Student: The target is coatomer subunit epsilon: MFLYRAYIAQRKYGVVLDDINPGAAPELQAVRMLAKYLSSEDQRYATIAEMEKKMAKSVDINNRTFLLMAASMYLYEQNTDSALRTLHQGECLECMAMSIQIFLKLDRLDLARKELKKMHEQDEDATLTQLSTAWVNLAMGGDKLQDAYYIFQEMADK

The starting design is a 73-residue minibinder: SDDDFDLEFVFPNFENPSPEKKEIFELMIKLQQLEQNGEGDSEEAKEVYDLIKEKFLALMAKHKAEEAEEESN

Computed backbone of the complex, before any changes:
């Protein structure tokens, strides 16, 4: 899974497309979908249409990887509202963490803190909750830098 | 430009982040990837934790020095 997400970050879309076949697990198919979107501008509209068809079928909604890849495609289209709506369909920590990243990019620290509160209510001890808390504290800066440091100190002592 | 260097979904991007903060955010993303891959207890994850701590200490020292100069003026 993360090998192919790393290949996308390195812009090695061809490796992803060649290695993941059509019969692969739904999570791998979602990663392949993002690689297809990024690899060819000519197919971006068609790839989004395919994504939206799958989203209308509730099966892919339970796939958090699909939600993350779909939200990424919306962000590339500069469609922040659709990205956030897609992520809110997932009630997983990873979707909430990505929403926080989007809110911080939009300079909406108020919304990022609200979403962080939802993560704390769901699983305060989860690594993603702790990392997201550190992200928000680092973005706030100033006196909050020490709070972010303590989070990493505690995680390293485990 | 077709420069995808600023792929926003993998890197937190704040308005005008300092190079020090951006470096820490990149390490935090790498740590998140290791955790999600089940490698949170690996030697690589330990190295990333140590790097993050070093960079936070440097950033806090820089911030503390800046506060001391403001109070002296």
């Amino acid at each position: 899974m993360f090998l192919y997400r790393a290949y996308i970050a390195q812009r090695k879309y061809g490796v992803v497309l060649d290695d993941i076949n059509p019969g692969a697990a739904p999570e791998l198919q979602a990663v392949r979908m993002l690689a297809k979107y990024l690899s060819s501008e000519d197919q971006r509209y068609a790839t989004i249409a395919e994504m939206e068809k799958k989203m209308a079928k509730s099966v892919d909604i339970n796939n958090r990887t699909f939600l993350l890849m779909a939200a990424s495609m919306y962000l590339y289209e500069q469609n922040t509202d659709s990205a956030l709506r897609t992520l809110h369909q997932g009630e997983c920590l990873e979707c909430m963490a990505m929403s926080i990243q989007i809110f911080l990019k939009l300079d909406r620290l108020d919304l990022a803190r609200k979403e962080l509160k939802k993560m704390h209510e769901q699983d305060e001890d989860a690594t993603l909750t702790q990392l997201s808390t550190a992200w928000v504290n680092l973005a706030m800066g100033g006196d909050k830098l020490q709070d972010a440091y303590y989070i990493f100190q505690e995680m390293a002592d485990k | 430009s077709d420069d995808d260097f600023d792929l926003e979904f993998v890197f937190p991007n704040f308005e005008n982040p300092s190079p020090e903060k951006k470096e820490i955010f990149e390490l935090m993303i790498k740590l998140q990837q290791l955790e999600q891959n089940g490698e949170g207890d690996s030697e690589e994850a330990k190295e990333v934790y140590d790097l993050i701590k070093e960079k936070f200490l440097a950033l806090m020292a820089k911030h503390k020095a800046e506060e001391a100069e403001e109070e002296s003026n």

Where do they meet?

Tutor: Every structure and outcome here is a computed prediction, and none comes from an assay. The binder mainly uses its second and third helices to cover a largely helical site. The second lies along target Thr127, Trp135 and Leu138, and the third along target Leu145, Tyr149 and Phe152. Much of this surface is nonpolar, though the binder also meets charged target residues such as Arg11 and Glu94.

Student: Call the best design so far the reference. Does the E35D variant bind more or less avidly than that?

Tutor: More avidly, by prediction, so it becomes the reference. Binder Glu35, in the second helix, simply rests against target Thr127. Asp35 keeps that contact and adds a hydrogen bond, perhaps because the shorter side chain positions its carboxylate better. The pose also shifts, and binder His63 loses touch with target Leu145.

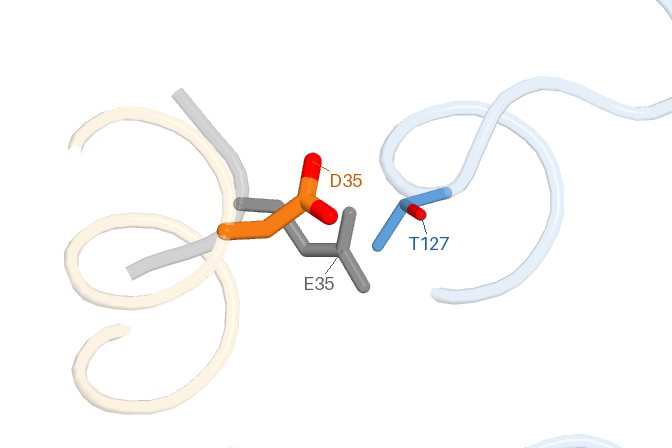
E35D beside target Thr127, with the old side chain gray, the new one orange and the target's residues blue. Here and below, any dashes link polar atoms that lie close in one sampled model; some don't hold up in repeat predictions, and the text doesn't count them.

Student: Does D35S+D41N+F56W make it bind better?

Tutor: No, predicted binding is far worse, with no dependable pose. The swaps replace the hydrogen-bonding binder Asp35, a loop residue with no steady target contact, and binder Phe56, which nestles among target Leu138, Ala148, Tyr149 and Phe152. Tryptophan may be too bulky there, but the effects cannot be separated.

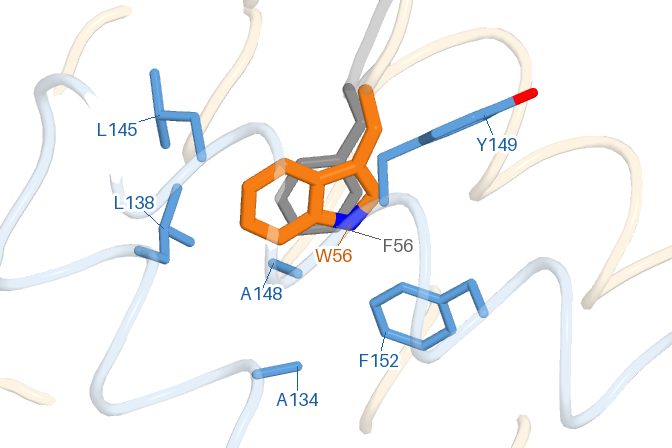
F56W among target Leu138, Ala148, Tyr149 and Phe152.

Student: Does F9L compromise binding relative to the reference?

Tutor: No, it roughly matches it in the model, and the reference stays. In the first helix, binder Phe9 leans on target Met98, which the smaller leucine only grazes. Meanwhile binder Asp6 gains a salt bridge to target Arg11, and binder Phe11 meets target Gln101, possibly offsetting the loss.

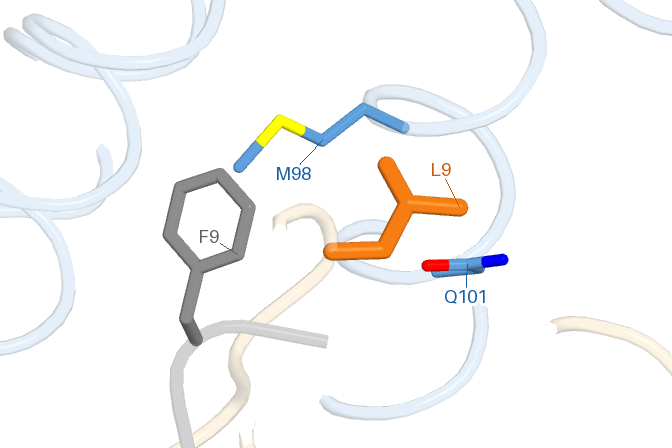
F9L near target Met98 and Gln101, with the old binder laid onto the new pose.

Student: Would K53W+F56V+E67H disrupt binding?

Tutor: Yes, modelled binding is severely disrupted, and the binder has no clear placement. Removing binder Glu67 should ease repulsion from target Asp143. However, valine cannot fill the space of binder Phe56, and binder Lys53, which lies against target Tyr149, gives way to a bulky ring. Either change might outweigh that relief.

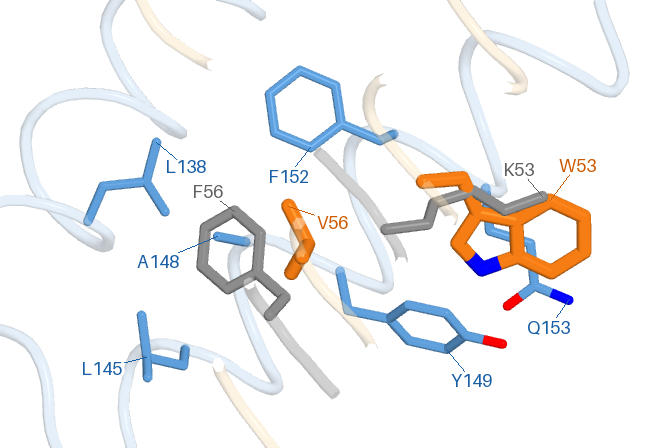
F56V+K53W with target Leu138, Tyr149, Phe152 and Gln153.

Student: Does binding survive F5L+Y49F+K53R intact?

Tutor: No, it is predicted to weaken. Binder Leu5 loses the contact phenylalanine makes with target Tyr76. Binder Phe49 keeps tyrosine's partners, target Phe152, Met155 and Ala156, while binder Arg53 reaches beyond target Tyr149 to Phe152 and Gln153. Wider contact at one position does not guarantee a better variant.

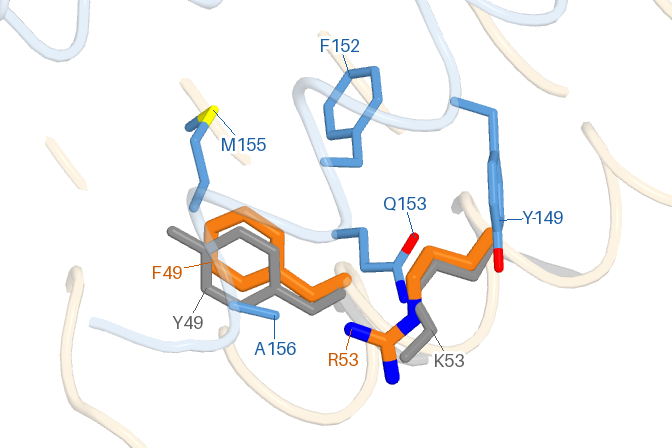
K53R+Y49F against target Tyr149, Phe152, Gln153, Met155 and Ala156.

Student: Does D2Q+I52Y+K53V bind more or less avidly than the reference?

Tutor: Far less avidly, the prediction says, and no reliable pose emerges. Binder Asp2 only brushes target Arg11, so suspicion falls on the third helix. Tyrosine may crowd the spot where binder Ile52 meets target Phe152, and valine lacks lysine's reach toward target Tyr149.

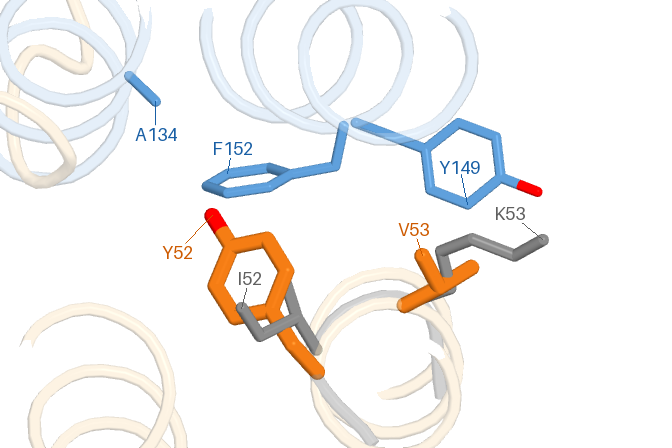
K53V+I52Y near target Ala134, Tyr149 and Phe152, with the variant laid onto the earlier pose.

Student: Does K53F alone improve binding?

Tutor: No, computed binding is far worse, without a settled pose. An aromatic ring might seem a natural partner for target Tyr149. But binder Lys53 offers a flexible hydrocarbon stem with a charged tip that can stay in water, and phenylalanine probably cannot reproduce that arrangement.

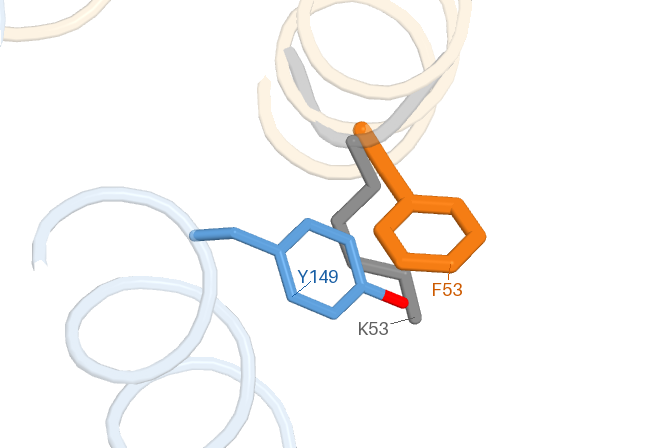
K53F beside target Tyr149, with the variant laid onto the earlier pose.

Student: Does I24Y+D35T+N37T compromise binding?

Tutor: Yes, heavily, according to the prediction, which leaves the pose uncertain. In the reference's second helix, Ile24 touches target Leu138, Asp35 bonds to target Thr127, and Asn37 skims target Phe2. Losing the carboxylate could matter, as could a larger ring or threonine's poor fit to helices.

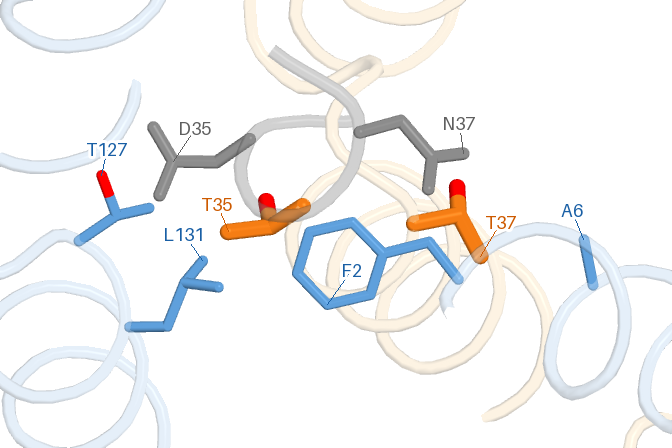
D35T+N37T with target Phe2, Ala6, Thr127 and Leu131.

Student: Would Y49H disrupt binding?

Tutor: Yes, predicted binding drops, and the pose becomes unreliable. Binder Tyr49, in the third helix, covers target Phe152, Met155 and Ala156. Histidine is smaller and more polar, so it likely suits this greasy patch less well.

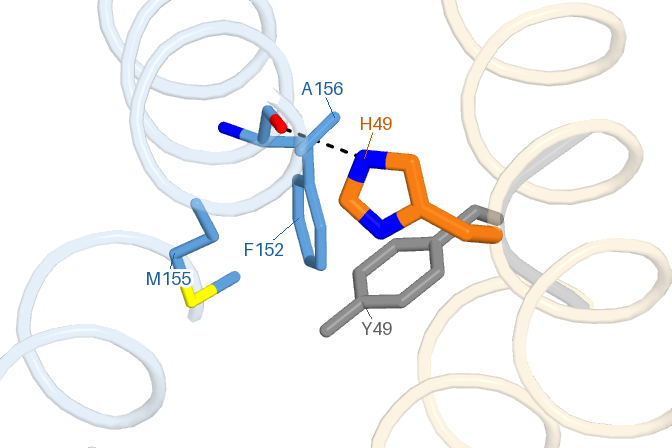
Y49H facing target Phe152, Met155 and Ala156.

Student: Does binding survive D2N+Q36E+F56H intact?

Tutor: No, it weakens sharply in the model, with no convincing complex. Binder Gln36 touches target Phe2 and hydrogen-bonds to target Glu94, so glutamate would bring like charges together. Histidine would also put a polar ring in the nonpolar seat of binder Phe56. Both are plausible causes.

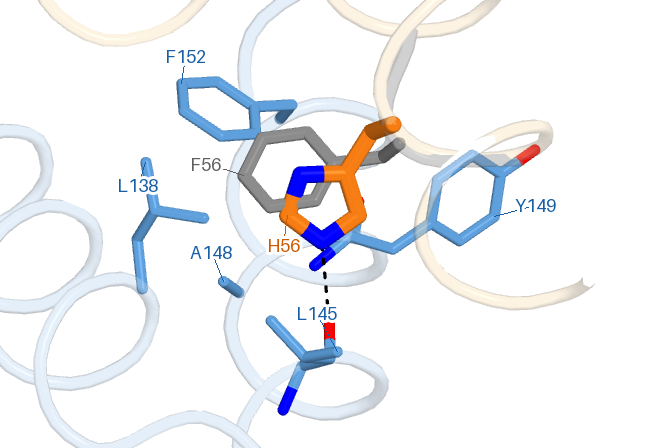
F56H among target Leu138, Leu145, Tyr149 and Phe152.

Student: Is I24L+F56Y+L59E a more or less avid binder?

Tutor: Much less avid, as computed, and its placement is unresolved. The swap at binder Ile24 keeps a hydrocarbon beside target Leu138. The others add a hydroxyl to binder Phe56 and a charge where binder Leu59 meets target Leu145. Burying such groups without partners is probably costly.

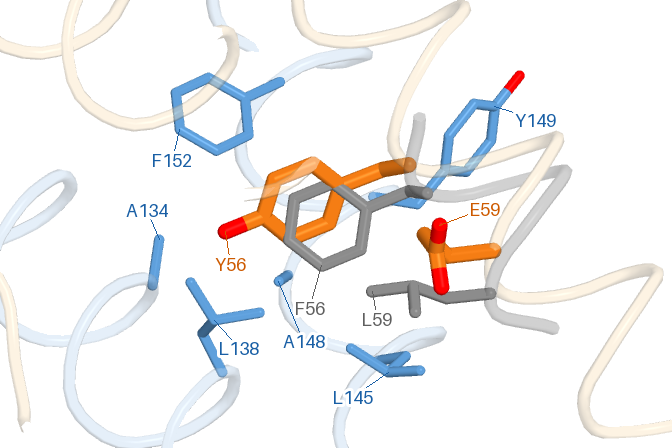
F56Y+L59E with target Leu138, Leu145, Tyr149 and Phe152.

Student: Does I24V+K53P+L59F make binding any better?

Tutor: No, it is expected to be far worse, and no pose is trustworthy. Proline removes the binder lysine lying along target Tyr149 and may kink the third helix. The other swaps resize side chains facing target Leu138 and Leu145, so they may contribute too.

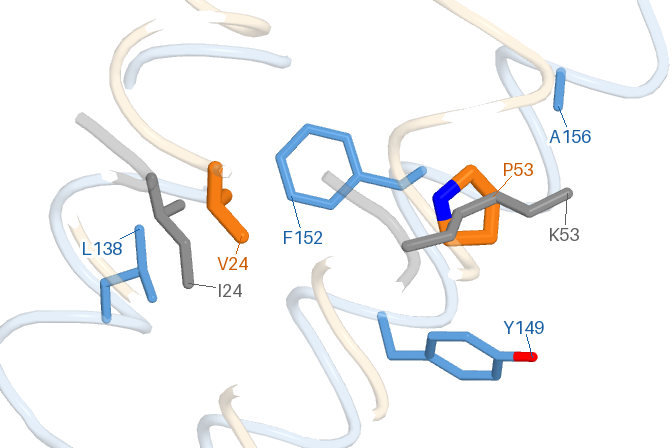
K53P+I24V near target Leu138, Tyr149 and Phe152.

Student: Does M28W+N37G+Y49L compromise binding?

Tutor: Yes, greatly, and the model finds no firm pose. Binder Met28 fits against target Ala134, Trp135 and Phe152, where rigid tryptophan may not go. Glycine could also loosen the second helix, and leucine changes the cover over target Met155 and Ala156.

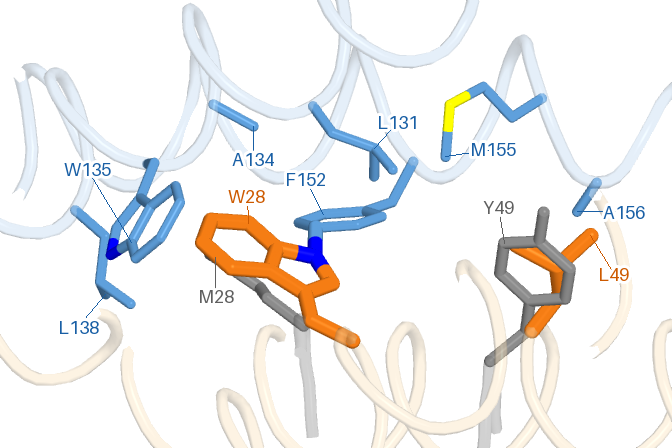
M28W+Y49L with target Ala134, Trp135, Phe152 and Met155.

Student: Would M28F+I52L+K53R disrupt binding?

Tutor: Yes, severely by prediction, leaving the pose in doubt. Each swap looks mild, but binder Met28 and Ile52 both touch target Phe152, with binder Lys53 alongside on target Tyr149. Reshaping them together may overcrowd that area, though no single swap can be blamed.

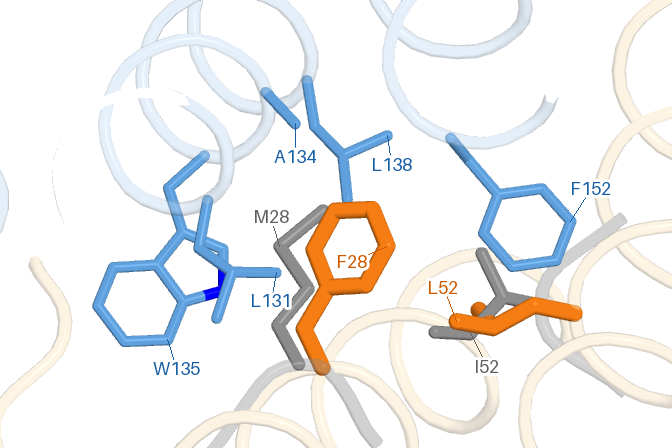
M28F+I52L beside target Ala134, Trp135 and Phe152.

Student: Does binding come through M28V+Y49A+H63Y intact?

Tutor: No, computed binding falls steeply, with no well-defined complex. Shortening binder Met28 and Tyr49 would plausibly leave gaps around target Trp135, Phe152 and Met155. Binder His63, next to target Gly142, also grows, with unknown effect.

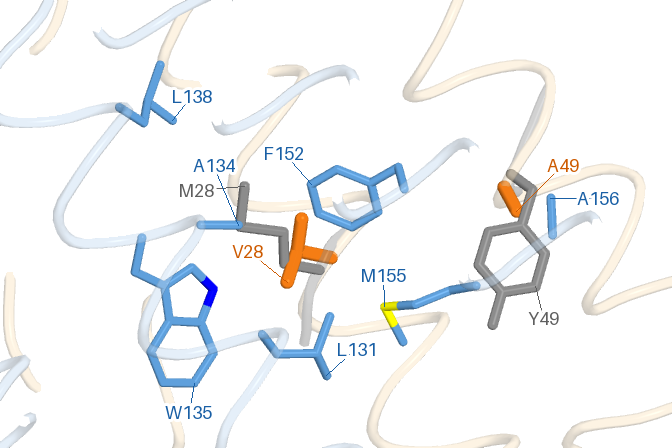
M28V+Y49A near target Trp135, Phe152 and Met155, with the variant laid onto the earlier pose.

Student: Does D6L+F9L+Y49M bind more or less avidly?

Tutor: More avidly, in the prediction, so these swaps join E35D in the reference. Binder Leu6 touches target Ala9 as aspartate does, but offers it a nonpolar partner, and binder Phe5 now meets that alanine too. Binder Leu9 leaves target Met98 and grazes target Ile8, Leu34, Leu38 and Ser72. Binder Met49 keeps target Met155 and Ala156 but gives up Phe152. Since F9L alone changes little, the gain presumably needs one or both of its companions.

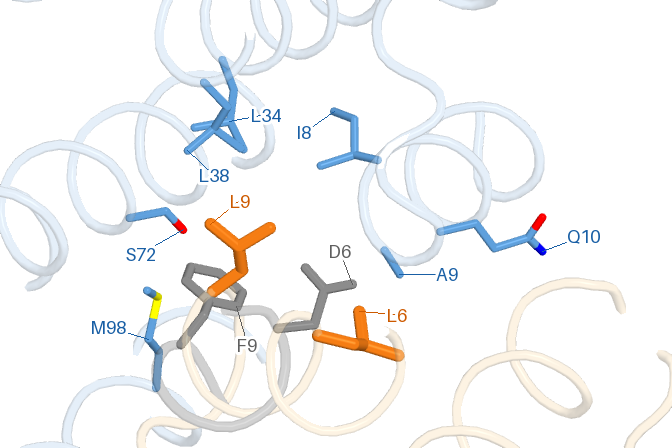
F9L+D6L with target Ile8, Ala9, Leu34, Leu38, Ser72 and Met98.

Student: Does K53N make this reference bind better?

Tutor: No, predicted binding is far worse, and the binder has no assured position. In this reference, binder Lys53 stretches across target Tyr149, Phe152 and Gln153. Asparagine is polar but short and uncharged, which suggests that polarity alone cannot replace lysine.

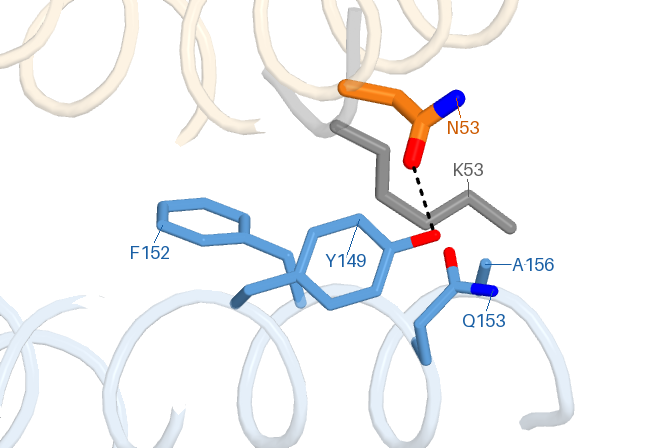
K53N beside target Tyr149, Phe152, Gln153 and Ala156.

Student: Does F5E+F25G+I52L compromise binding?

Tutor: No, it is a large predicted improvement, and all three swaps enter the reference. Binder Phe5 rests on target Ala9, whereas Glu5 just brushes target Tyr76. Binder Phe25 lies against target Trp135 and Leu138, whereas Gly25 hardly reaches the tryptophan. Binder Leu52 keeps isoleucine's contact with target Phe152, and binder Leu31 gains target Leu131. These contacts do not explain so large a gain. Removing a bulky ring might let the second helix settle better, but that is conjecture.

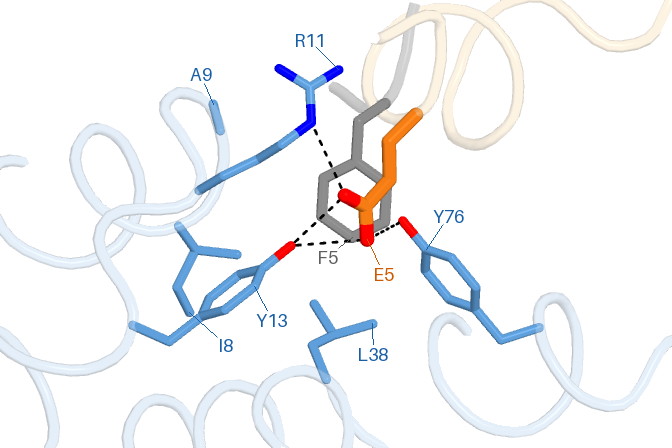
F5E near target Ala9, Arg11 and Tyr76.

Student: Would I24L+L31V+D35G disrupt binding?

Tutor: Yes, modelled binding suffers badly, with no credible pose, so the reference stands. Valine may fall short of target Leu131 and Phe152, which binder Leu31 reaches. Glycine removes the side chain bonding to target Thr127, and both residues favor helices less. The swap beside target Leu138 may matter as well.

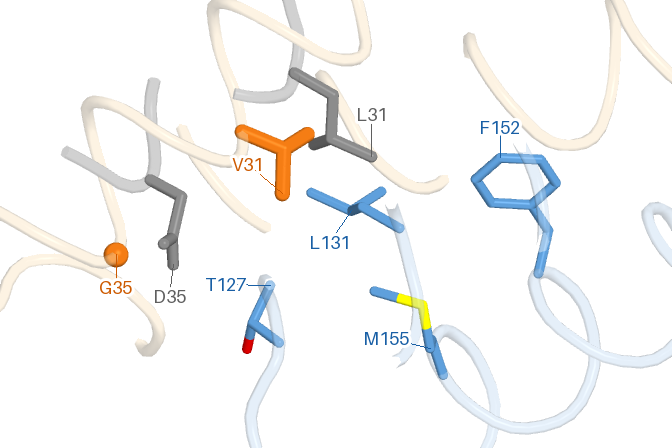
L31V+D35G with target Thr127, Leu131, Phe152 and Met155.

Student: Which design is best overall?

Tutor: The one carrying F5E+D6L+F9L+F25G+E35D+Y49M+I52L. It is predicted to bind far better than the start, and its interface is modelled with confidence. Its sequence is: SDDDELLELVFPNFENPSPEKKEIGELMIKLQQLDQNGEGDSEEAKEVMDLLKEKFLALMAKHKAEEAEEESN

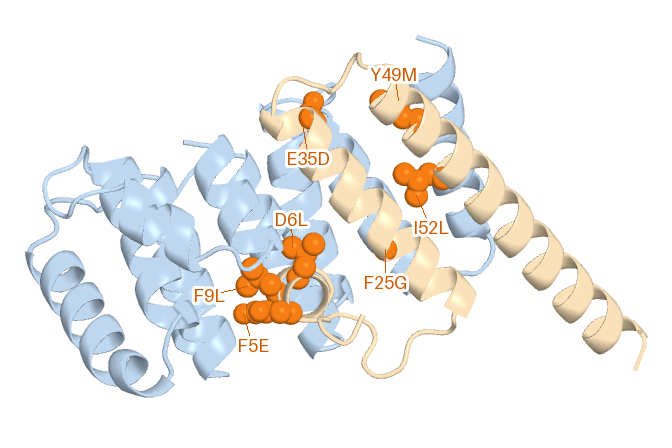
The whole final complex, with the target pale blue, the binder pale orange and side chains that differ from the start as orange spheres.

Student: So what does this target want from a binder?

Tutor: The predictions favor closely fitted nonpolar side chains along two helices. On the binder's second helix, Ile24, Met28 and Leu31 cover target Leu131, Trp135, Leu138 and Phe152. On its third, Leu52, Phe56, Leu59 and Met60 cover target Leu145, Tyr149 and Phe152. Binder position 49 seems to need a sizeable, mostly nonpolar side chain over target Met155 and Ala156, though not necessarily a ring.

Among the binder's polar residues, single swaps support Asp35, bonded to target Thr127, and the long, charged Lys53 along target Tyr149. The best design also keeps binder Gln36 bonded to target Glu94 and binder Asp3 paired with target Arg11.

The predictions argue against replacing binder Lys53 or putting histidine at position 49. They also disfavor resizing binder Met28 or Phe56 and adding polar groups to the nonpolar face, although that evidence comes from combined swaps. They leave more freedom at binder positions 5, 9 and 25, where the best design does without its original aromatic rings.